# Designing a minibinder against an EVE domain-containing protein

The target is an EVE domain-containing protein from Pseudonocardia, possibly one domain of a longer chain.

Target sequence: MTSGRWVWTSRPGAEAELGIGERSWCCSPATRAGDVGVVYRSRERKDVSHLVAVRSDADLTGDRPACLVRVVARFPEPLPLARMRADPVLQLWPALRACFVQRCSPVPDAVWARLCELLPIDALDDE

Starting binder, 67 residues: QSLMDELLEALRRYLRAVDENGGNENSPEVLRAFREFMRELNRVDALGLADEEVWDKLEEIYDEYLQ

The structures and the binding effects described here are all computed predictions; none of them has been measured.

Step 1. With Leu15→Phe in place, the binder appears to outbind the starting design, by prediction. Residue 15 is in the binder's helix 1. Leu15 had no steady contact with the target, while Phe15 packs against the target's Val101. Nearby, the binder's Phe37 moved from Val101 to Ala98, Leu41 left Ala98 and Cys99 for Arg97, and Asn42 gained a hydrogen bond to Arg97. The larger aromatic side chain probably helps by covering a greasy residue that Leu15 did not reach. This design became the current lead.

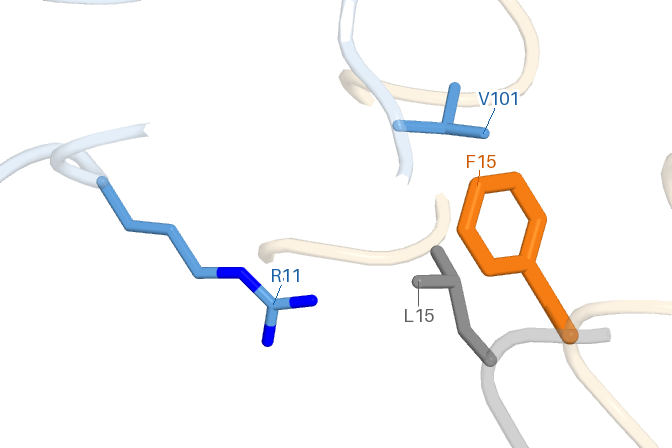
Close-up of Leu15→Phe, with the old side chain in gray, the new one in orange and the target's Arg11 and Val101 in blue. Only one of the repeated predictions is pictured each time, with dashes for its possible hydrogen bonds; the text follows the consensus of the predictions, so the two can differ.

Step 2. Next came a pair, Asn26→Phe and Trp55→Phe, and the predicted call is that it enhances binding. Residue 26 is in the loop between helices 1 and 2. Asn26 touched the target's Pro29 and Pro65; Phe26 keeps both and adds Cys27 and Ser28. In helix 3, Phe55 holds the same four target residues as Trp55 did: Leu81, Arg85, Leu96 and Cys99. The wider contact at 26 may account for the gain, but the two mutations were not separated. The pair was carried forward as the current lead.

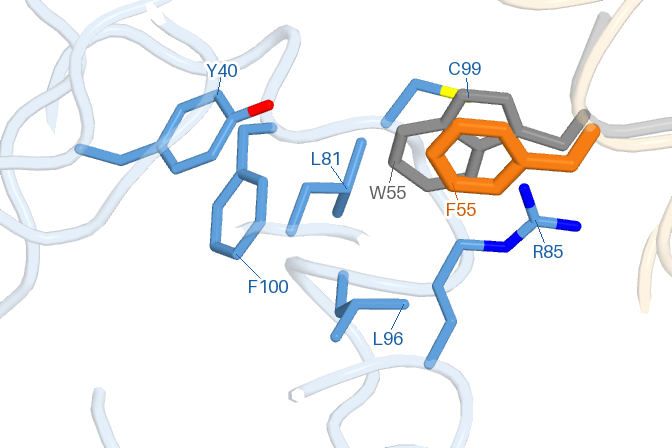
Close-up of Trp55→Phe, with the target's Tyr40, Leu81, Arg85, Leu96, Cys99 and Phe100.

Step 3. With Tyr14→Phe and Leu58→Arg, predicted binding weakens sharply. Phe14, in helix 1, still packs on the target's Val101, as Tyr14 did. In helix 3, Leu58 had rested on Cys99; Arg58 stays against it and adds a hydrogen bond to the backbone of the target's Arg97. Elsewhere, the binder's Glu59 lost its salt bridge with Lys46, and Phe55 lost Leu96. A likely reason is that a charged side chain fits poorly where a greasy one sat, though this pair alone cannot prove it. The current lead stayed as it was.

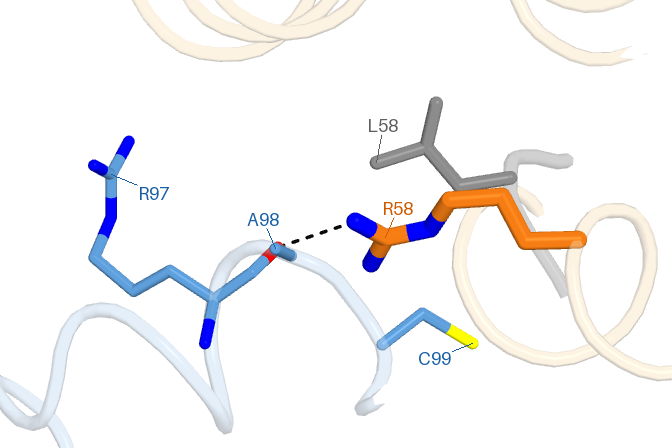
Close-up of Leu58→Arg, with the target's Arg97, Ala98 and Cys99.

Step 4. Here is the call for Phe26→Met with Phe55→Asp: predicted binding is far down. In the loop, Met26 touches only the target's Pro29, where Phe26 also covered Cys27, Ser28 and Pro65. In helix 3, Asp55 forms a salt bridge with the target's Arg85 but gives up the packing on Leu81, Leu96 and Cys99. One salt bridge probably does not repay that much lost greasy contact. How much each mutation contributed is unknown, and the current lead was kept.

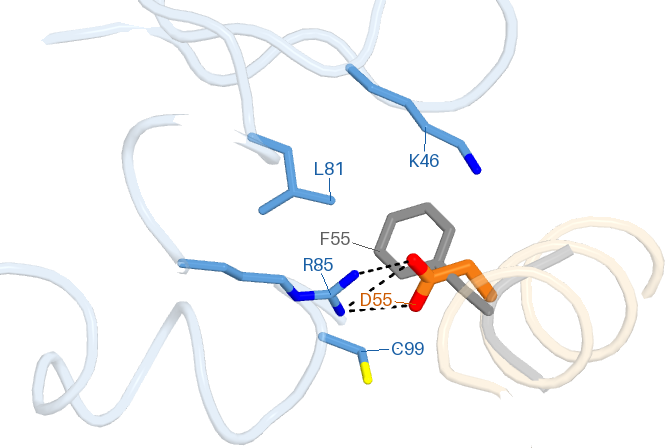
Close-up of Phe55→Asp, with the old binder laid onto the new pose and the target's Lys46, Leu81, Arg85 and Cys99.

Step 5. Variant Leu58→Arg, made on its own, behaved as a badly compromised binder in the predictions. The whole binder shifted on the target. Arg58 left Cys99, packed on Val101 and made a hydrogen bond to the backbone of Phe100, but it also came close to the target's Arg11, another positive charge. The binder's Glu25 lost its salt bridge with that same Arg11, and Phe15 came off Val101. Putting a positive charge in place of a greasy side chain is the probable fault, and here no second mutation shares the blame. The current lead did not change.

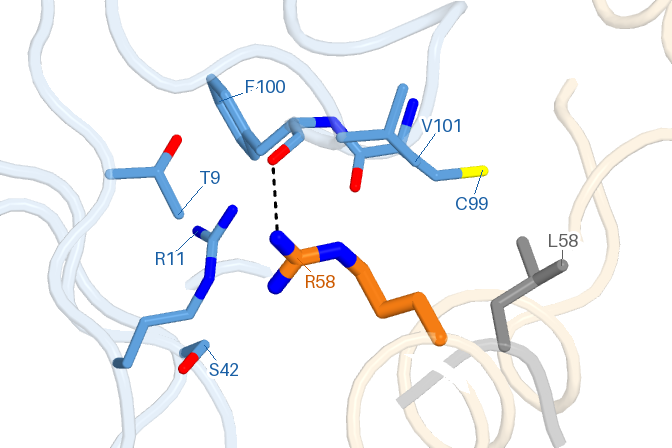
Close-up of Leu58→Arg, with the old binder laid onto the new pose and the target's Thr9, Arg11, Ser42, Cys99, Phe100 and Val101.

Step 6. Tyr14→Arg: a far worse binder, by prediction. In the current lead, Tyr14 sits in helix 1 and packs on the target's Val101. The model could not place the Arg14 variant with any confidence, so its new contacts cannot be read. A reasonable inference is that a charged side chain is a poor partner for greasy Val101. The current lead remained in place.

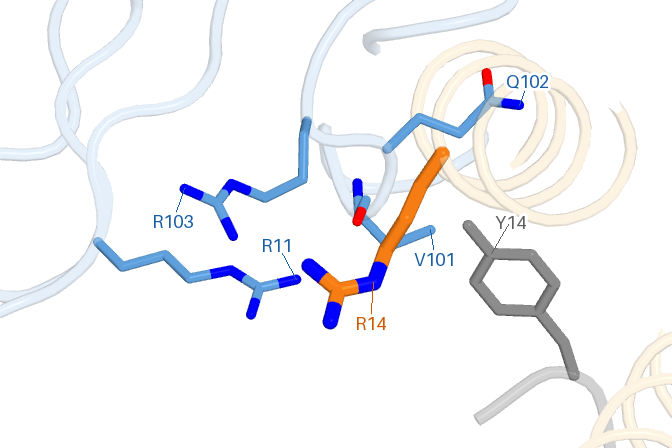
Close-up of Tyr14→Arg, with the variant laid onto the earlier design's pose and the target's Arg11, Val101, Gln102 and Arg103.

Step 7. With Phe37→Met and Asp63→Val in place, the binder appears to underperform the current lead by a wide margin, by prediction. In helix 2, Phe37 packed on the target's Ala98; Met37 packs on Val101 instead. In helix 3, Asp63 had a salt bridge with the target's Arg43, and Val63 rests on Pro12 without it. The binder also lost its links from Glu25 to Arg11 and from Asn42 to Arg97. Removing a negative charge that faced an arginine may well have hurt, but the two mutations cannot be told apart. The current lead held.

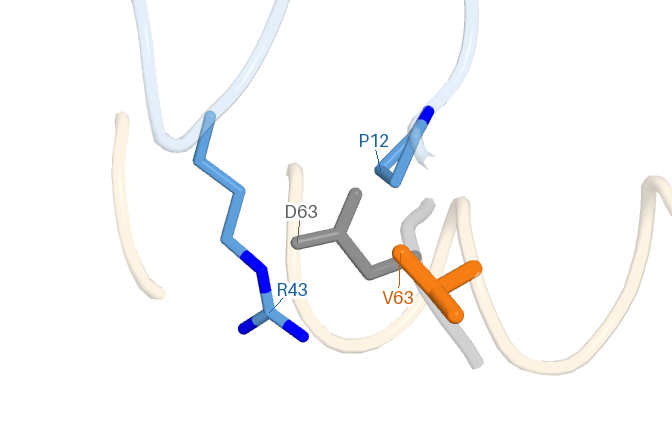
Close-up of Asp63→Val, with the old binder laid onto the new pose and the target's Pro12 and Arg43.

Step 8. Leu41→Ala was tried alone, and the predicted call is that it greatly reduces binding. Leu41 is in helix 2, where it lies along the target's Arg97. Ala41 hardly reaches that residue. Farther away, Phe15 came off Val101, Phe55 came off Arg85, and Glu59 lost its salt bridge with Lys46, while Phe34 and Phe37 gained contact with Val101. Alanine is probably just too small to fill the space. The current lead was unchanged.

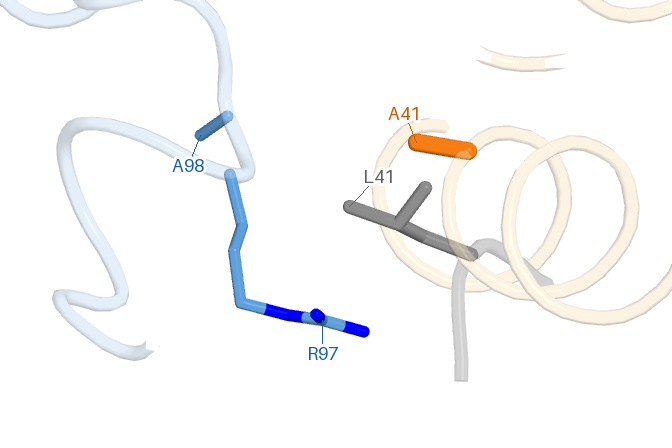
Close-up of Leu41→Ala, with the target's Arg97 and Ala98.

Step 9. With Phe15→Glu and Glu25→Asp, predicted binding weakens greatly. Glu15 swaps Phe15's packing on the target's Val101 for salt bridges with Arg11 and Arg103. In the loop, Asp25 keeps the hydrogen bond to the backbone of Arg103 and gains a salt bridge with that residue, but loses the one Glu25 had with Arg11. The charges still pair well, so the missing aromatic contact at 15 is the likelier cause, though the pair leaves this open. The current lead stood.

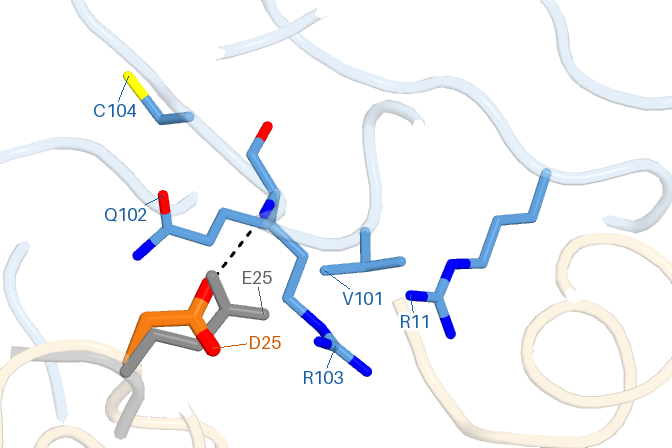
Close-up of Glu25→Asp, with the target's Arg11, Val101, Gln102, Arg103 and Cys104.

Step 10. Here is the call for Asp45→Glu with Leu66→Val: predicted binding is up. Both are conservative. In helix 2, Glu45 keeps the salt bridge that Asp45 had with the target's Arg97. Near the end of helix 3, Val66 still packs on Arg11 and Pro12, as Leu66 did. Around them, Tyr62 gained contact with Ser42, while Tyr14 eased away from Val101. These small changes do not clearly explain the gain, and neither mutation can claim it alone. The pair was carried forward as the current lead.

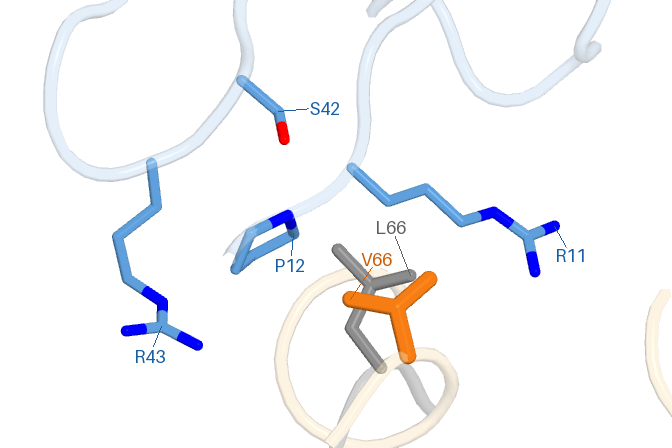
Close-up of Leu66→Val, with the target's Arg11, Pro12, Ser42 and Arg43.

Step 11. Variant Leu58→Arg, now built on the new lead, behaved as a severely compromised binder in the predictions. Arg58 exchanged Leu58's contact with the target's Cys99 for packing on Val101 and a hydrogen bond to the backbone of Phe100. Phe15 lost Val101, Glu25 lost its salt bridge with Arg11, and Phe26 lost Cys27. The new hydrogen bond probably cannot make up for placing a charge where a greasy side chain had been. The current lead stayed put.

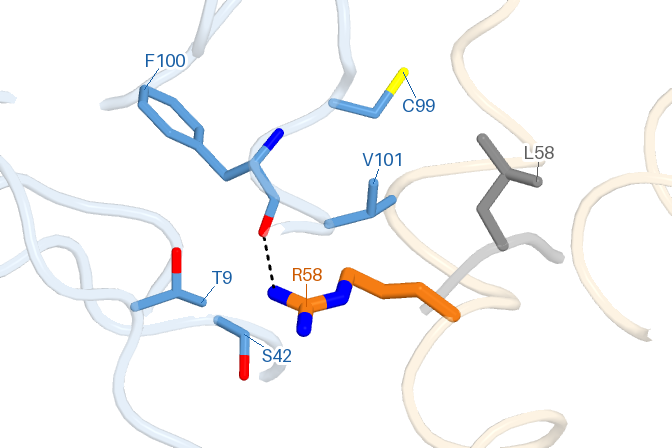
Close-up of Leu58→Arg in the later design, with the old binder laid onto the new pose and the target's Thr9, Ser42, Cys99, Phe100 and Val101.

Step 12. Phe37→Leu: a far worse binder, by prediction. Phe37, in helix 2, packs on the target's Ala98, whereas Leu37 packs on Val101. Leu41 and Asn42, farther along the same helix, both lost their contacts with Arg97. Leucine is also greasy, so the smaller size and missing aromatic ring are the likelier problem. The current lead was retained.

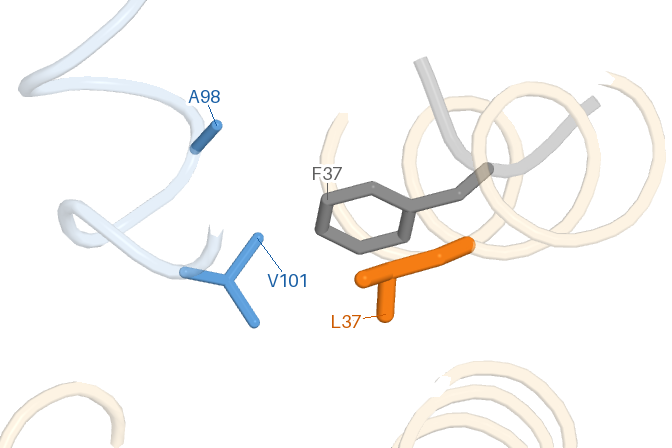
Close-up of Phe37→Leu, with the target's Ala98 and Val101.

Step 13. With Arg16→Ala in place, the binder appears to match the current lead, by prediction. Residue 16 is in helix 1, and neither Arg16 nor Ala16 makes a steady contact with the target. That would explain why removing a large charged side chain made so little difference. The mutation was not carried forward, so the current lead still had Arg16.

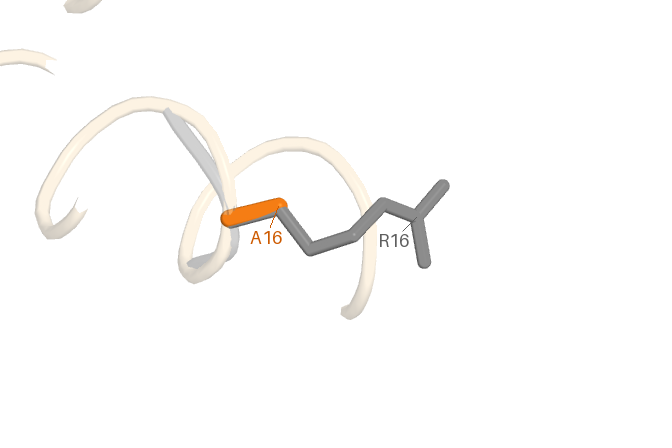
Close-up of Arg16→Ala, with no target residue near enough to be drawn.

Step 14. Tyr14→Phe and Leu58→Arg were paired on the current lead, and the predicted call is that they greatly reduce binding. Tyr14 only grazed the target's Val101 and Gln102, while Phe14 packs properly on Val101. Arg58 lost Cys99, came near the positively charged Arg11, and made a hydrogen bond to the backbone of Phe100. The binder's Asp56 gained a salt bridge with Lys46, but Glu25 lost its own with Arg11. The outcome fits the harm from Arg58 seen alone and says little about Phe14. The current lead was kept.

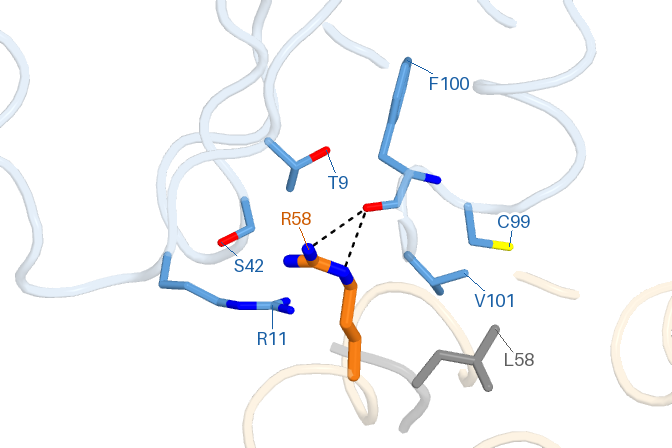
Close-up of Leu58→Arg from the pair with Tyr14→Phe, with the old binder laid onto the new pose and the target's Thr9, Arg11, Ser42, Cys99, Phe100 and Val101.

Step 15. With Glu29→Ala and Leu58→Arg, predicted binding weakens severely. Residue 29, in helix 2, has no steady contact with the target as either glutamate or alanine. Arg58 once more gave up Cys99 for Val101 and the backbone of Phe100, and both Phe15's packing on Val101 and Glu25's salt bridge with Arg11 were lost. Arg58 is the probable cause, since it does the same harm alone. The current lead did not move.

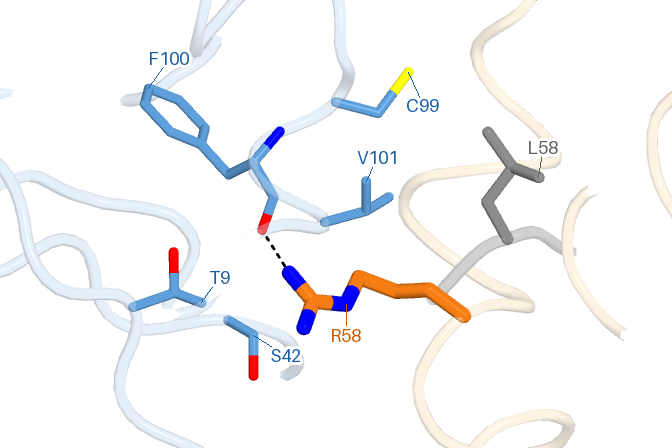
Close-up of Leu58→Arg from the pair with Glu29→Ala, with the old binder laid onto the new pose and the target's Thr9, Ser42, Cys99, Phe100 and Val101.

Step 16. Here is the call for Tyr14→Phe with Phe37→Tyr: predicted binding is far down. Phe14 gained firm packing on the target's Val101. Tyr37 shifted its packing from Ala98 to Val101 and made a hydrogen bond to the backbone of Ala98. Meanwhile, Phe15 lost Val101, Phe26 lost Cys27 and Leu41 lost Arg97. Tyrosine's added polar group may suit this greasy spot poorly, but the pair was not split. The current lead remained.

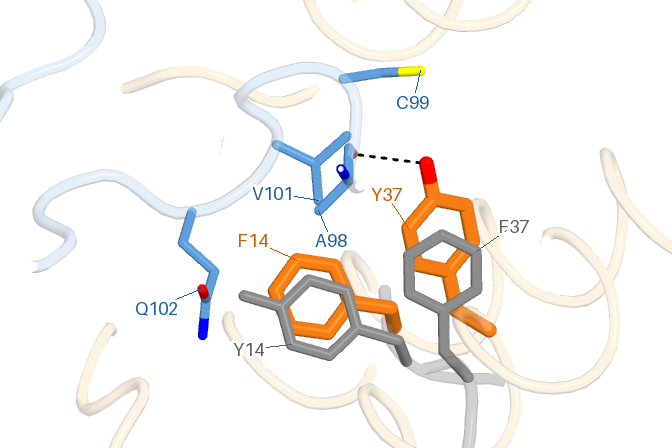
Close-up of Phe37→Tyr and Tyr14→Phe, with the target's Ala98, Cys99, Val101 and Gln102.

Step 17. Variant Phe26→Tyr with Gln67→Ile behaved as a compromised binder in the predictions, though the drop was not among the large ones. Tyr26 keeps the target's Ser28 and Pro29 and adds a hydrogen bond to the backbone of Cys104, but loses Cys27. At the end of the chain, Gln67 only brushed Arg43, and Ile67 only brushes Pro12. The lost packing at 26 may outweigh the new hydrogen bond; the pair leaves that unsettled. The current lead stood to the end.

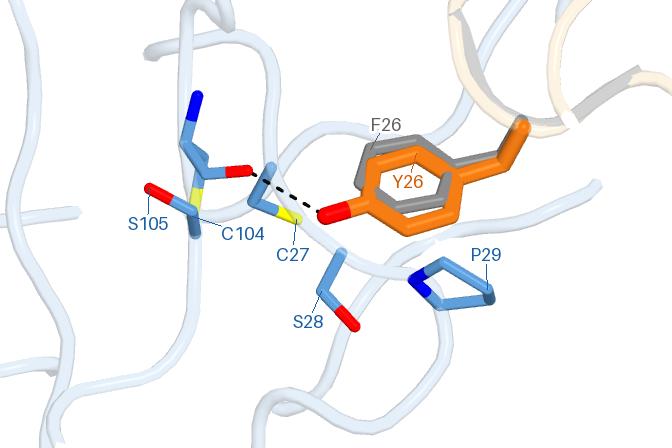
Close-up of Phe26→Tyr, with the target's Cys27, Ser28, Pro29, Cys104 and Ser105.

The best design overall is therefore the one from step 10. It carries Leu15→Phe, Asn26→Phe, Asp45→Glu, Trp55→Phe and Leu66→Val, and it is predicted to bind far better than the starting binder.

Final binder: QSLMDELLEALRRYFRAVDENGGNEFSPEVLRAFREFMRELNRVEALGLADEEVFDKLEEIYDEYVQ

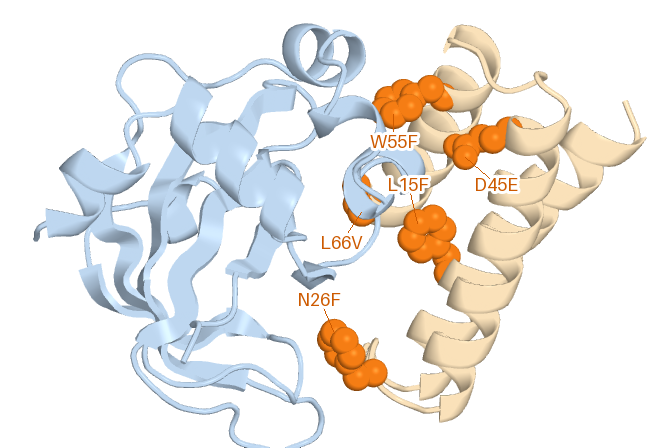
The whole final complex, with the target in pale blue, the binder in pale orange and the side chains that differ from the start shown as orange spheres.

What does this target want from a binder? The predictions favor greasy side chains on the binder's helices, set against the target's Leu81, Leu96, Ala98, Cys99 and Val101. Position 58 is the clearest case: leucine suits it, and arginine failed every time, twice on its own. Position 41 needs leucine's bulk, since alanine fell far short. Position 37 favors phenylalanine. Leucine lost badly there by itself, while methionine and tyrosine lost only in pairs, so the case against those two is weaker.

Phenylalanine is also favored at position 15, where it beat leucine alone. At positions 26 and 55 it came in as a pair, so the credit is shared. Arginine is a poor choice at position 14; phenylalanine there was never tested by itself.

Around this greasy core, the target shows many positive charges, and the final model answers them with acids: Glu25 to Arg11, Glu45 to Arg97, Glu59 to Lys46 and Asp63 to Arg43. Keeping these acids looks sensible, though no single mutation tested any of them alone. Acids are not a cure-all, however: the variants with Glu15 or Asp55 made new salt bridges and still lost badly, each alongside a second mutation.

The main things to avoid are a positive charge at position 58 or 14 and a shortened side chain at 41. Position 16 makes no contact and seems free to vary.